The target was the putative HTH-type transcriptional regulator YfiR from Alphaproteobacteria.

Target sequence: MTATTRRPRRARTAAIATDPVSAETGAGGEKTSGRAEAGVNGTAGAAEILQRVALDLFAQQNYSTVTIKDIADATGFNASLIYYYFGSKEALFMKAVETTVEDAFKHFEAITAKATSPEEIISLWIEVHIRQYVPLQKLAKISLDYASTHNRTPRIDRAIQEFYDKEAALLGKAIRDGIRDGIFRPVKPADTVVFISTFLDGSLFRNVMFPSFNYAAAIRNMRKIVLGHLRV

Starting minibinder sequence: SLLELVAKLSKKDKRILAAIKIIKMDDLAQELIVIEAEAEDDDDDDDEESKKKTAAKKAKAIEKVAKEIAEAAKELARQSGIPVDN

Co-folded model of the target and the binder:
């Protein structure tokens, strides 16, 4: 991967979504901002702009340092509009994280829905981590900040756990189907899922720590090793 | 010019445009990563024709995002009553 095979000091950034924003403008609540909240020619609406820019700030800094004023300054929206949409910095943070995780998973579901074999499902799940690198990198940075706090929130913990539960369900089923169909060796599906899942996380955090670490190459090599081990 | 149009925007609208740029640049960075990743899946990724094709895809993606940002600036100008010429 060009961004991760070179030895730059910083990882490249990219976005995960192609404009999944529902334009909530026009629903009687547009008292503080003009038409910019309705989106600009089919691009992001105000709520999406606030969530994506806030996520970026939380990833670059940390939760406790980023203020509503910082978000307002970065987006051009006033604080009252931010409070109208979200209620608080905490609610905006939680919604931004949840939306980012949900959007990433929607992309994965769309790609894997076309898969016709257990091997293809596993391969695409791994490959989508490249296609979702930018939002995943931001989530990884936020997760490191979150992990260092003693004030866990059930809402964020649940969002994180739901992602791993969905991953385990998808990959576990693919492995069981491959064993049933005689394509894969009789391995323990849960152990294989944990290996894939932790390797993906470890490679991403390694890339966050050292931007020159080639994330894409590492996980593609892991894909080769895992599929080679699985095939009868 | 686009620079002259942006200079006429209010402080608020300049910040909205900057936020849209952040989002669009994230989208572009991700698309460039995908283009590079697809090229690296090919054993021929080192030949001149393959590199030229990959560079062309990247250039097209960059041009598309530049146009989208320019259109966002024009829309903000229109909403503020600033004349937007062709």
């Amino acid at each position: 991967m060009t961004a991760t095979t070179r030895r730059p000091r910083r990882a490249r950034t990219a976005a995960i979504a192609t404009d999944p924003v529902s334009a909530e403008t026009g629903a009687g609540g547009e008292k503080t901002s003009g038409r910019a909240e309705a989106g600009v020619n089919g691009t992001a609406g105000a709520a999406e702009i606030l969530q994506r820019v806030a996520l970026d700030l939380f990833a670059q800094q940390n939760y406790s340092t980023v203020t509503i004023k910082d978000i307002a300054d970065a987006t051009g929206f006033n604080a009252s509009l931010i409070y109208y949409y979200f209620g608080s910095k905490e609610a905006l943070f939680m919604k931004a994280v949840e939306t980012t995780v949900e959007d990433a998973f929607k992309h994965f579901e769309a790609i894997t829905a076309k898969a016709t074999s257990p091997e293809e499902i596993i391969s695409l799940w791994i490959e989508v981590h490249i296609r979702q690198y930018v939002p995943l990198q931001k989530l990884a940075k936020i997760s490191l900040d979150y992990a260092s706090t003693h004030n866990r929130t059930p809402r964020i913990d649940r969002a994180i756990q739901e992602f791993y539960d969905k991953e385990a369900a998808l990959l576990g089923k693919a492995i069981r189907d491959g064993i049933r169909d005689g394509i894969f060796r009789p391995v323990k599906p849960a152990d294989t899922v944990v290996f894939i899942s932790t390797f993906l996380d470890g490679s991403l955090f390694r890339n966050v720590m050292f931007p020159s670490f080639n994330y894409a190459a590492a996980i593609r090599n892991m894909r080769k090793i895992v599929l080679g081990h699985l095939r009868v | 010019s686009l620079l002259e149009l942006v200079a006429k925007l209010s402080k608020k609208d300049k910040r909205i445009l900057a936020a849209i740029k952040i989002i669009k640049m994230d989208d572009l960075a991700q698309e460039l990563i995908v283009i590079e990743a697809e090229a690296e899946d090919d054993d021929d990724d080192d030949d001149e024709e393959s590199k030229k094709k990959t560079a062309a895809k990247k250039a097209k993606a960059i041009e598309k995002v530049a146009k989208e940002i320019a259109e966002a600036a024009k829309e903000l100008a229109r909403q503020s009553g600033i004349p937007v010429d062709n």

All structures and effects on binding were predicted computationally rather than measured.

The first mutant carried A19→S in the binder's second helix, where the alanine rested against target T75. It ranked worse than the parent sequence (the best design so far, here the starting one). S19 only grazed target I49, V53, A74 and T75, and binder I20 lost its contact with target V40. These largely nonpolar surroundings probably offered a hydroxyl little in return for the water it would have to shed.

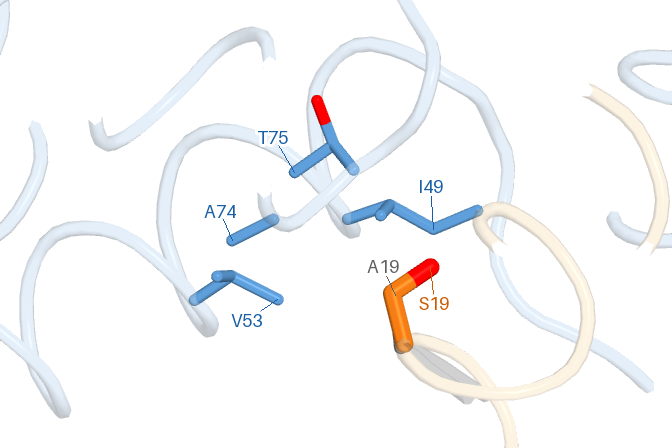
A19→S beside target I49, V53, A74 and T75, with the old side chain in gray, the new one in orange and target residues in blue. Only one of the repeated predictions is pictured each time, with dashes for its possible hydrogen bonds; the text goes by what most predictions agree on, which may be fewer bonds.

One position along, I20→E replaced the isoleucine that lay against target V40. The replacement was predicted to be deleterious. The binder shifted on the target, and E20 made only marginal contact with target I49. A carboxylate was likely a poor substitute for a branched hydrocarbon next to these aliphatic side chains.

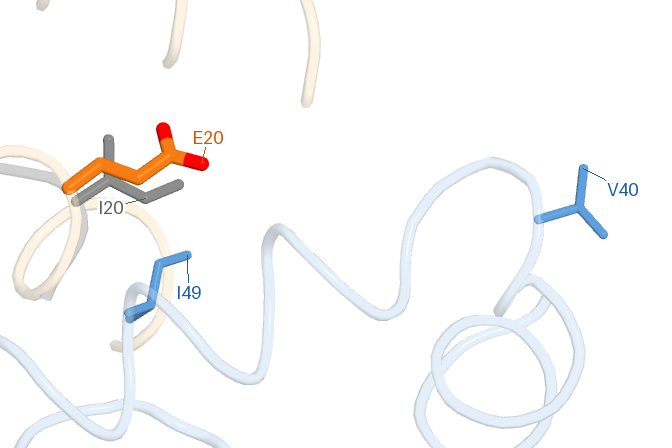
I20→E with target V40 and I49.

I22→P altered a second-helix residue that just reached target D56. The outcome was a predicted loss. P22 had no consistent contact with the target, and the binder's placement changed. Since the isoleucine had contributed little directly, the likelier cause was the backbone: proline lacks the amide hydrogen needed within a helix and may have distorted the binding segment.

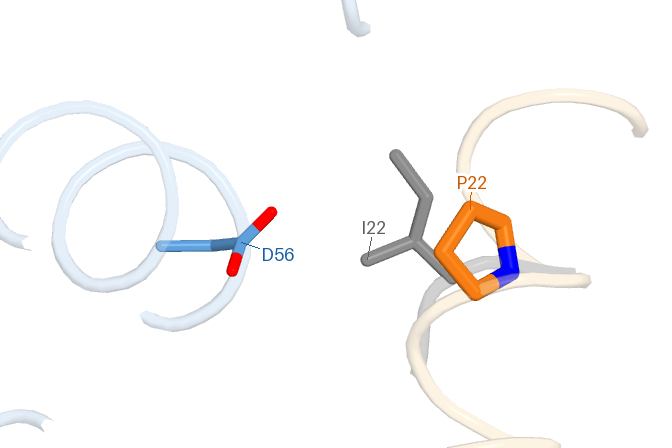
I22→P with target D56.

R15→Y/I16→N/D26→Y changed three second-helix residues. Binder R15 had formed a salt bridge with target D73, and both R15 and I16 had touched target G76. Binder D26 had paired with target K138 and lain against V134, close to the like charge of D56. The mutant ranked far worse, and it could not be placed reliably on the target. Removing both salt bridges was a plausible cause, although the effects of the individual replacements could not be separated.

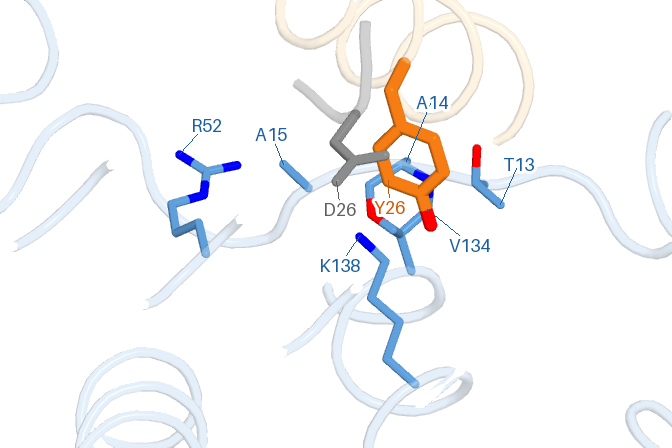
D26→Y overlaid on the parent's binding position, with target residues including R52, V134 and K138.

A19→V enlarged the binder side chain that sat against target T75. This was predicted to impair binding severely, and no dependable arrangement of the complex emerged. Valine is nonpolar, but it branches close to the backbone and favors helices less than alanine does. Together with the serine result, this suggested that the site required both small size and nonpolar character.

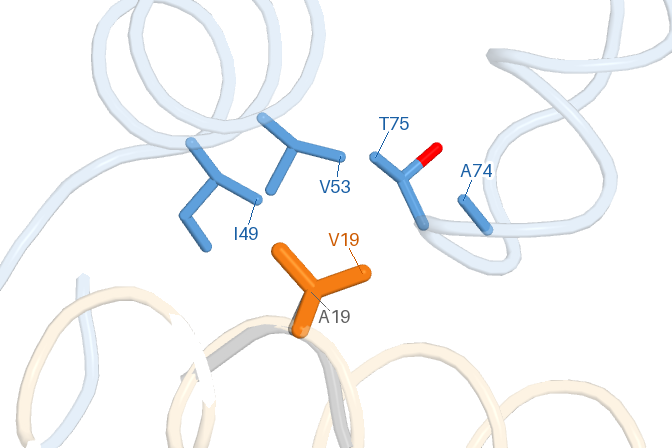
A19→V superimposed on the parent complex, with target I49, V53, A74 and T75.

In R15→E/D27→I/A37→W, the affected contacts were the salt bridges from binder R15 to target D73 and from binder D27 to target R52, along with a hydrogen bond from the backbone of binder A37 to target R220. A large predicted loss followed, and the binding geometry was left uncertain. Repulsion near D73, the loss of a partner for R52 and crowding by the tryptophan could each have contributed.

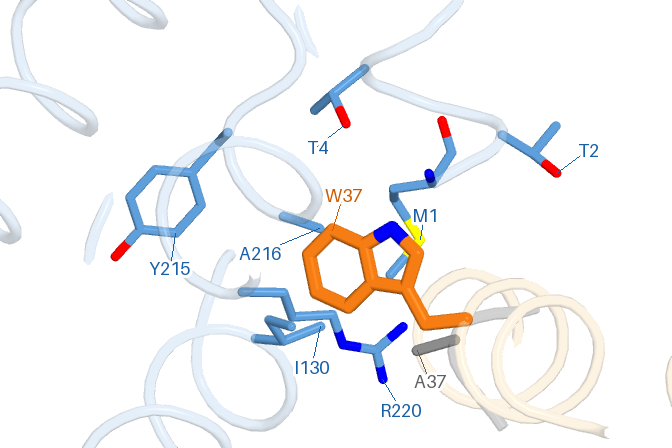
A37→W overlaid on the parent's binding position, with target residues including I130, Y215, A216 and R220.

I33→F exchanged a second-helix isoleucine in contact with target Y133 for an aromatic residue. It was predicted to improve binding, and this mutant became the parent sequence. F33 retained the Y133 contact and also reached target I130 and A216. The binder settled into a shifted position in which its E40 gained a hydrogen bond to target N214, while its I20 left target V40. The broader ring probably covered this hydrophobic patch more completely than isoleucine had.

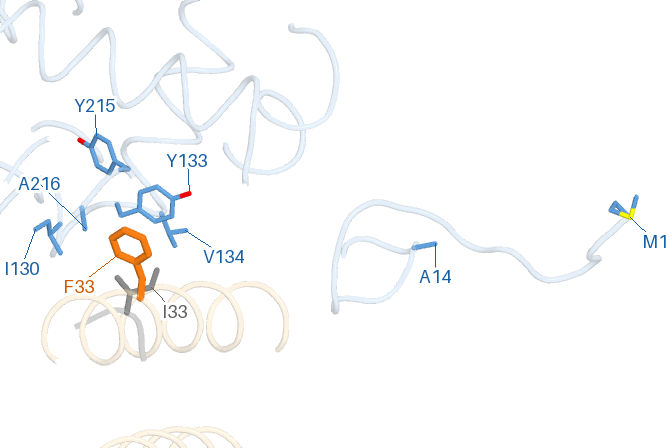
I33→F among target residues including I130, Y133, V134, Y215 and A216.

L17→K/D26→N/E40→K involved a binder leucine with no persistent target contact, the aspartate paired with target K138, and the glutamate bonded to target N214. The combination was predicted to be strongly deleterious, and no trustworthy set of contacts was obtained. Asparagine preserved the approximate shape of D26 but could not form its salt bridge. All three replacements also made the binder more positive, which may have been unfavorable opposite target R52, K138 and R220.

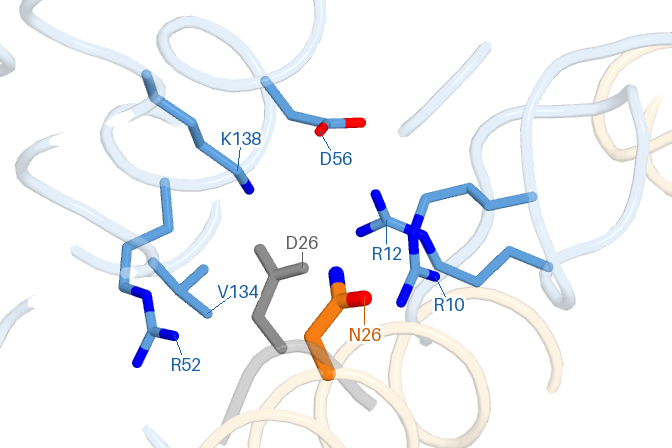
D26→N superimposed on the parent complex, with target residues including R52, D56, V134 and K138.

The next mutant was R15→M/I23→L/Q30→L. In the parent sequence, binder R15 paired with target D73, and binder I23 lay against target I49 and R52, with a backbone hydrogen bond to the latter. Binder Q30, midway along the second helix, hydrogen-bonded to the target backbone at I130, R131, Y133 and V134. The mutant ranked far worse and had no well-defined binding mode. Leucine could not reproduce the bonds of the glutamine amide, but the lost arginine charge or the altered branching at position 23 may also have mattered.

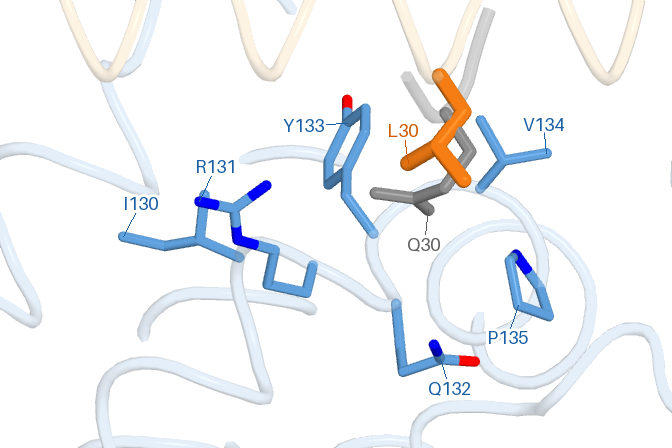
Q30→L with target I130, R131, Q132, Y133, V134 and P135.

K12→Q neutralized a lysine early in the second helix that touched target G76 and lay near the positive charge of target R35. The replacement was predicted to be neutral and was not retained. Q12 stayed against G76 and formed a hydrogen bond to its backbone. At this edge of the interface, competition from water may have left little to gain from either the added bond or the relief of charge repulsion.

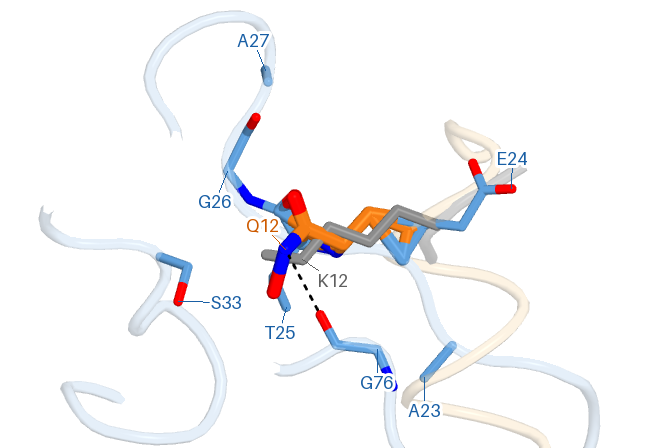
K12→Q with target G76 and nearby target residues including S33.

A19→V was then tested in the parent sequence containing F33, where the alanine still contacted target T75. The mutant ranked worse. This time the complex could be modelled, with V19 against target I49 and T75, but the binder was displaced. Its K12 lost contact with target G76, its R15 lost the salt bridge to target D73, and its D26 moved off target V134. The extra bulk apparently gained local packing at the expense of contacts along the helix.

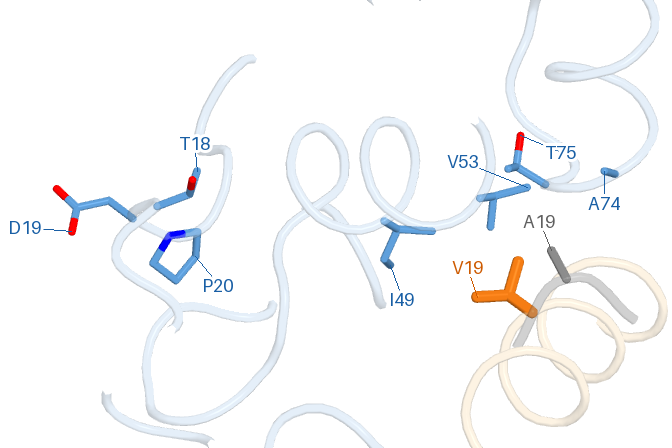
A19→V in the F33 background, with target residues including I49, V53, A74 and T75.

I16→T/A29→K/I62→T combined two second-helix replacements with one in the third helix. Binder I16 had brushed target R35, T75 and F77, binder A29 had scarcely reached target V134, and binder I62 had no regular target partner. The result was a predicted gain, and all three replacements entered the parent sequence. T16 hydrogen-bonded to the backbone of target T75, with a backbone-to-backbone bond as well, while K29 lay against V134 and T62 still made no lasting contact. Polar anchoring by threonine and packing by the lysine's long hydrocarbon stem were both plausible contributors, but no mutant isolated either.

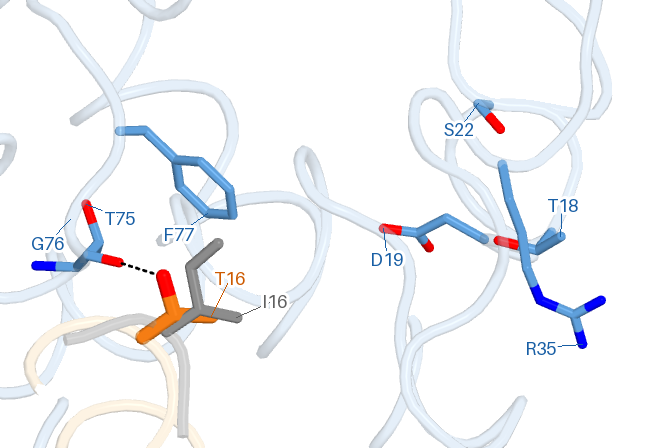
I16→T with target residues including R35, T75, G76 and F77.

E40→D shortened the acidic side chain near the end of the second helix that hydrogen-bonded to target N214. The ranking was essentially unchanged, so E40 was kept. D40 preserved the hydrogen bond, and binder I22 gained a contact with target D56. Either acid seemed able to reach the asparagine.

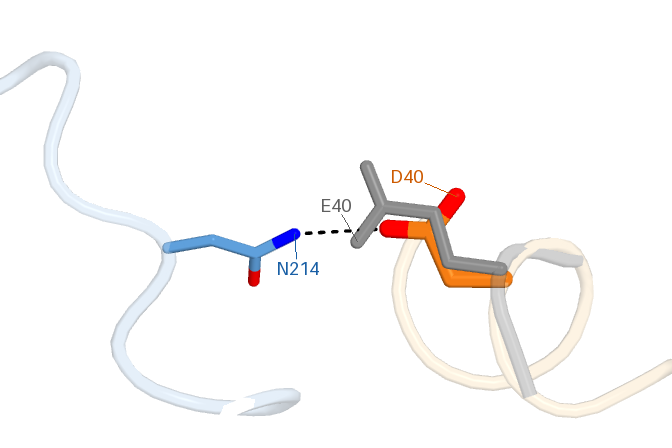
E40→D with target N214.

K12→H/D26→V/Q30→L replaced the binder lysine beside target G76, the aspartate contacting target V134 and K138, and the glutamine bonded to the target backbone between I130 and V134. It was predicted to impair binding greatly, and the binder's position could not be established. Two nonpolar side chains had taken the place of a salt bridge and a hydrogen-bond network. Because position 12 had tolerated glutamine, the replacements at 26 and 30 were the likelier causes, though histidine was not tested alone.

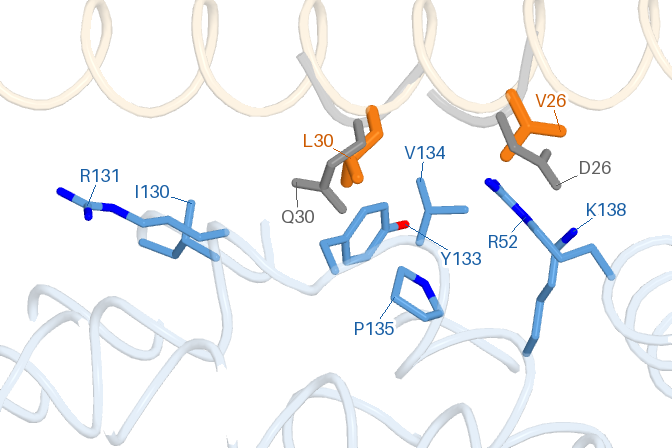
Q30→L and D26→V overlaid on the parent's binding position, with target R52, I130, R131, Y133, V134, P135 and K138.

K12→Q/E40→D/D44→E altered the binder residues touching target G76 and N214, together with a loop aspartate that had no stable target contact. The combination was predicted to be neutral, and the parent sequence was left as it was. Q12 now only skimmed target T75 and G76, D40 maintained the bond to N214, and E44 found no steady partner. These peripheral positions appeared to accommodate modest polar replacements even in combination.

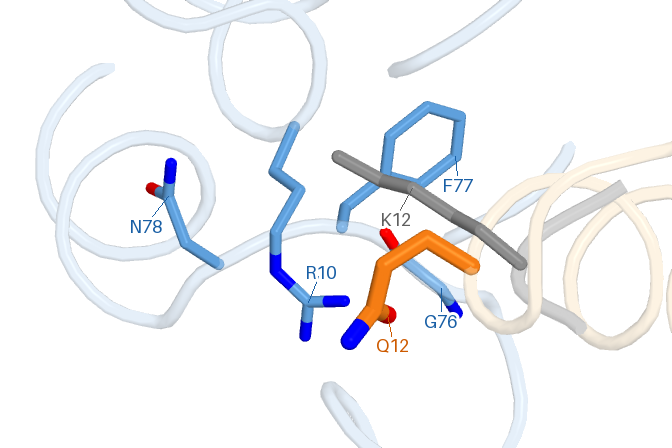
K12→Q with target R10, G76, F77 and N78.

D44→E alone lengthened the same binder loop residue, which did not consistently touch the target. The mutant ranked about level with the parent sequence and was not adopted. E44 likewise made no sustained contact, so a replacement that conserved the charge presumably had little means of affecting the interface.

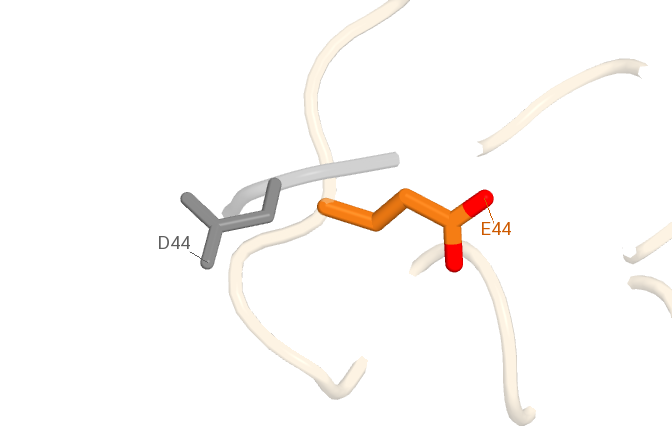
D44→E in the binder loop, with no target residue near enough to be drawn.

The best design overall carried I16→T/A29→K/I33→F/I62→T. It ranked far better than the starting design, and its interface was predicted with confidence.

Final sequence: SLLELVAKLSKKDKRTLAAIKIIKMDDLKQELFVIEAEAEDDDDDDDEESKKKTAAKKAKATEKVAKEIAEAAKELARQSGIPVDN

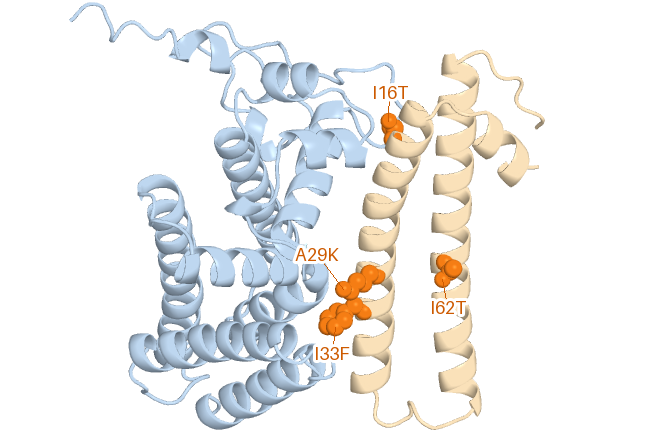
The whole final complex, with the target in pale blue, the binder in pale orange and side chains that differ from the start as orange spheres.

Taken together, the predictions favored a binder whose second helix carried most of the interface, with third-helix E75, L76 and Q79 adding contacts around target G39 to N41. The preferred nonpolar residues were a small alanine at position 19 against target T75 and a phenylalanine at 33 across target I130, Y133 and A216, the latter being the only replacement predicted to be beneficial on its own. Between them, isoleucines at 20 and 23 covered target V40, I49 and R52.

The favored designs also kept binder R15, D26 and D27 opposite the complementary charges of target D73, K138 and R52, and the Q30 amide against the target backbone. Support for these residues, and for I23, came from modelled contacts and combined replacements only. The same limit applied to a small polar threonine at 16 and a longer lysine at 29, which were favored jointly with T62. Positions 12, 40 and 44 tolerated mild polar replacements without predicted benefit. The predictions disfavored a hydroxyl or added bulk at 19, an acid at 20, proline at 22, and combinations that stripped the helix of its salt bridges or the Q30 hydrogen bonds.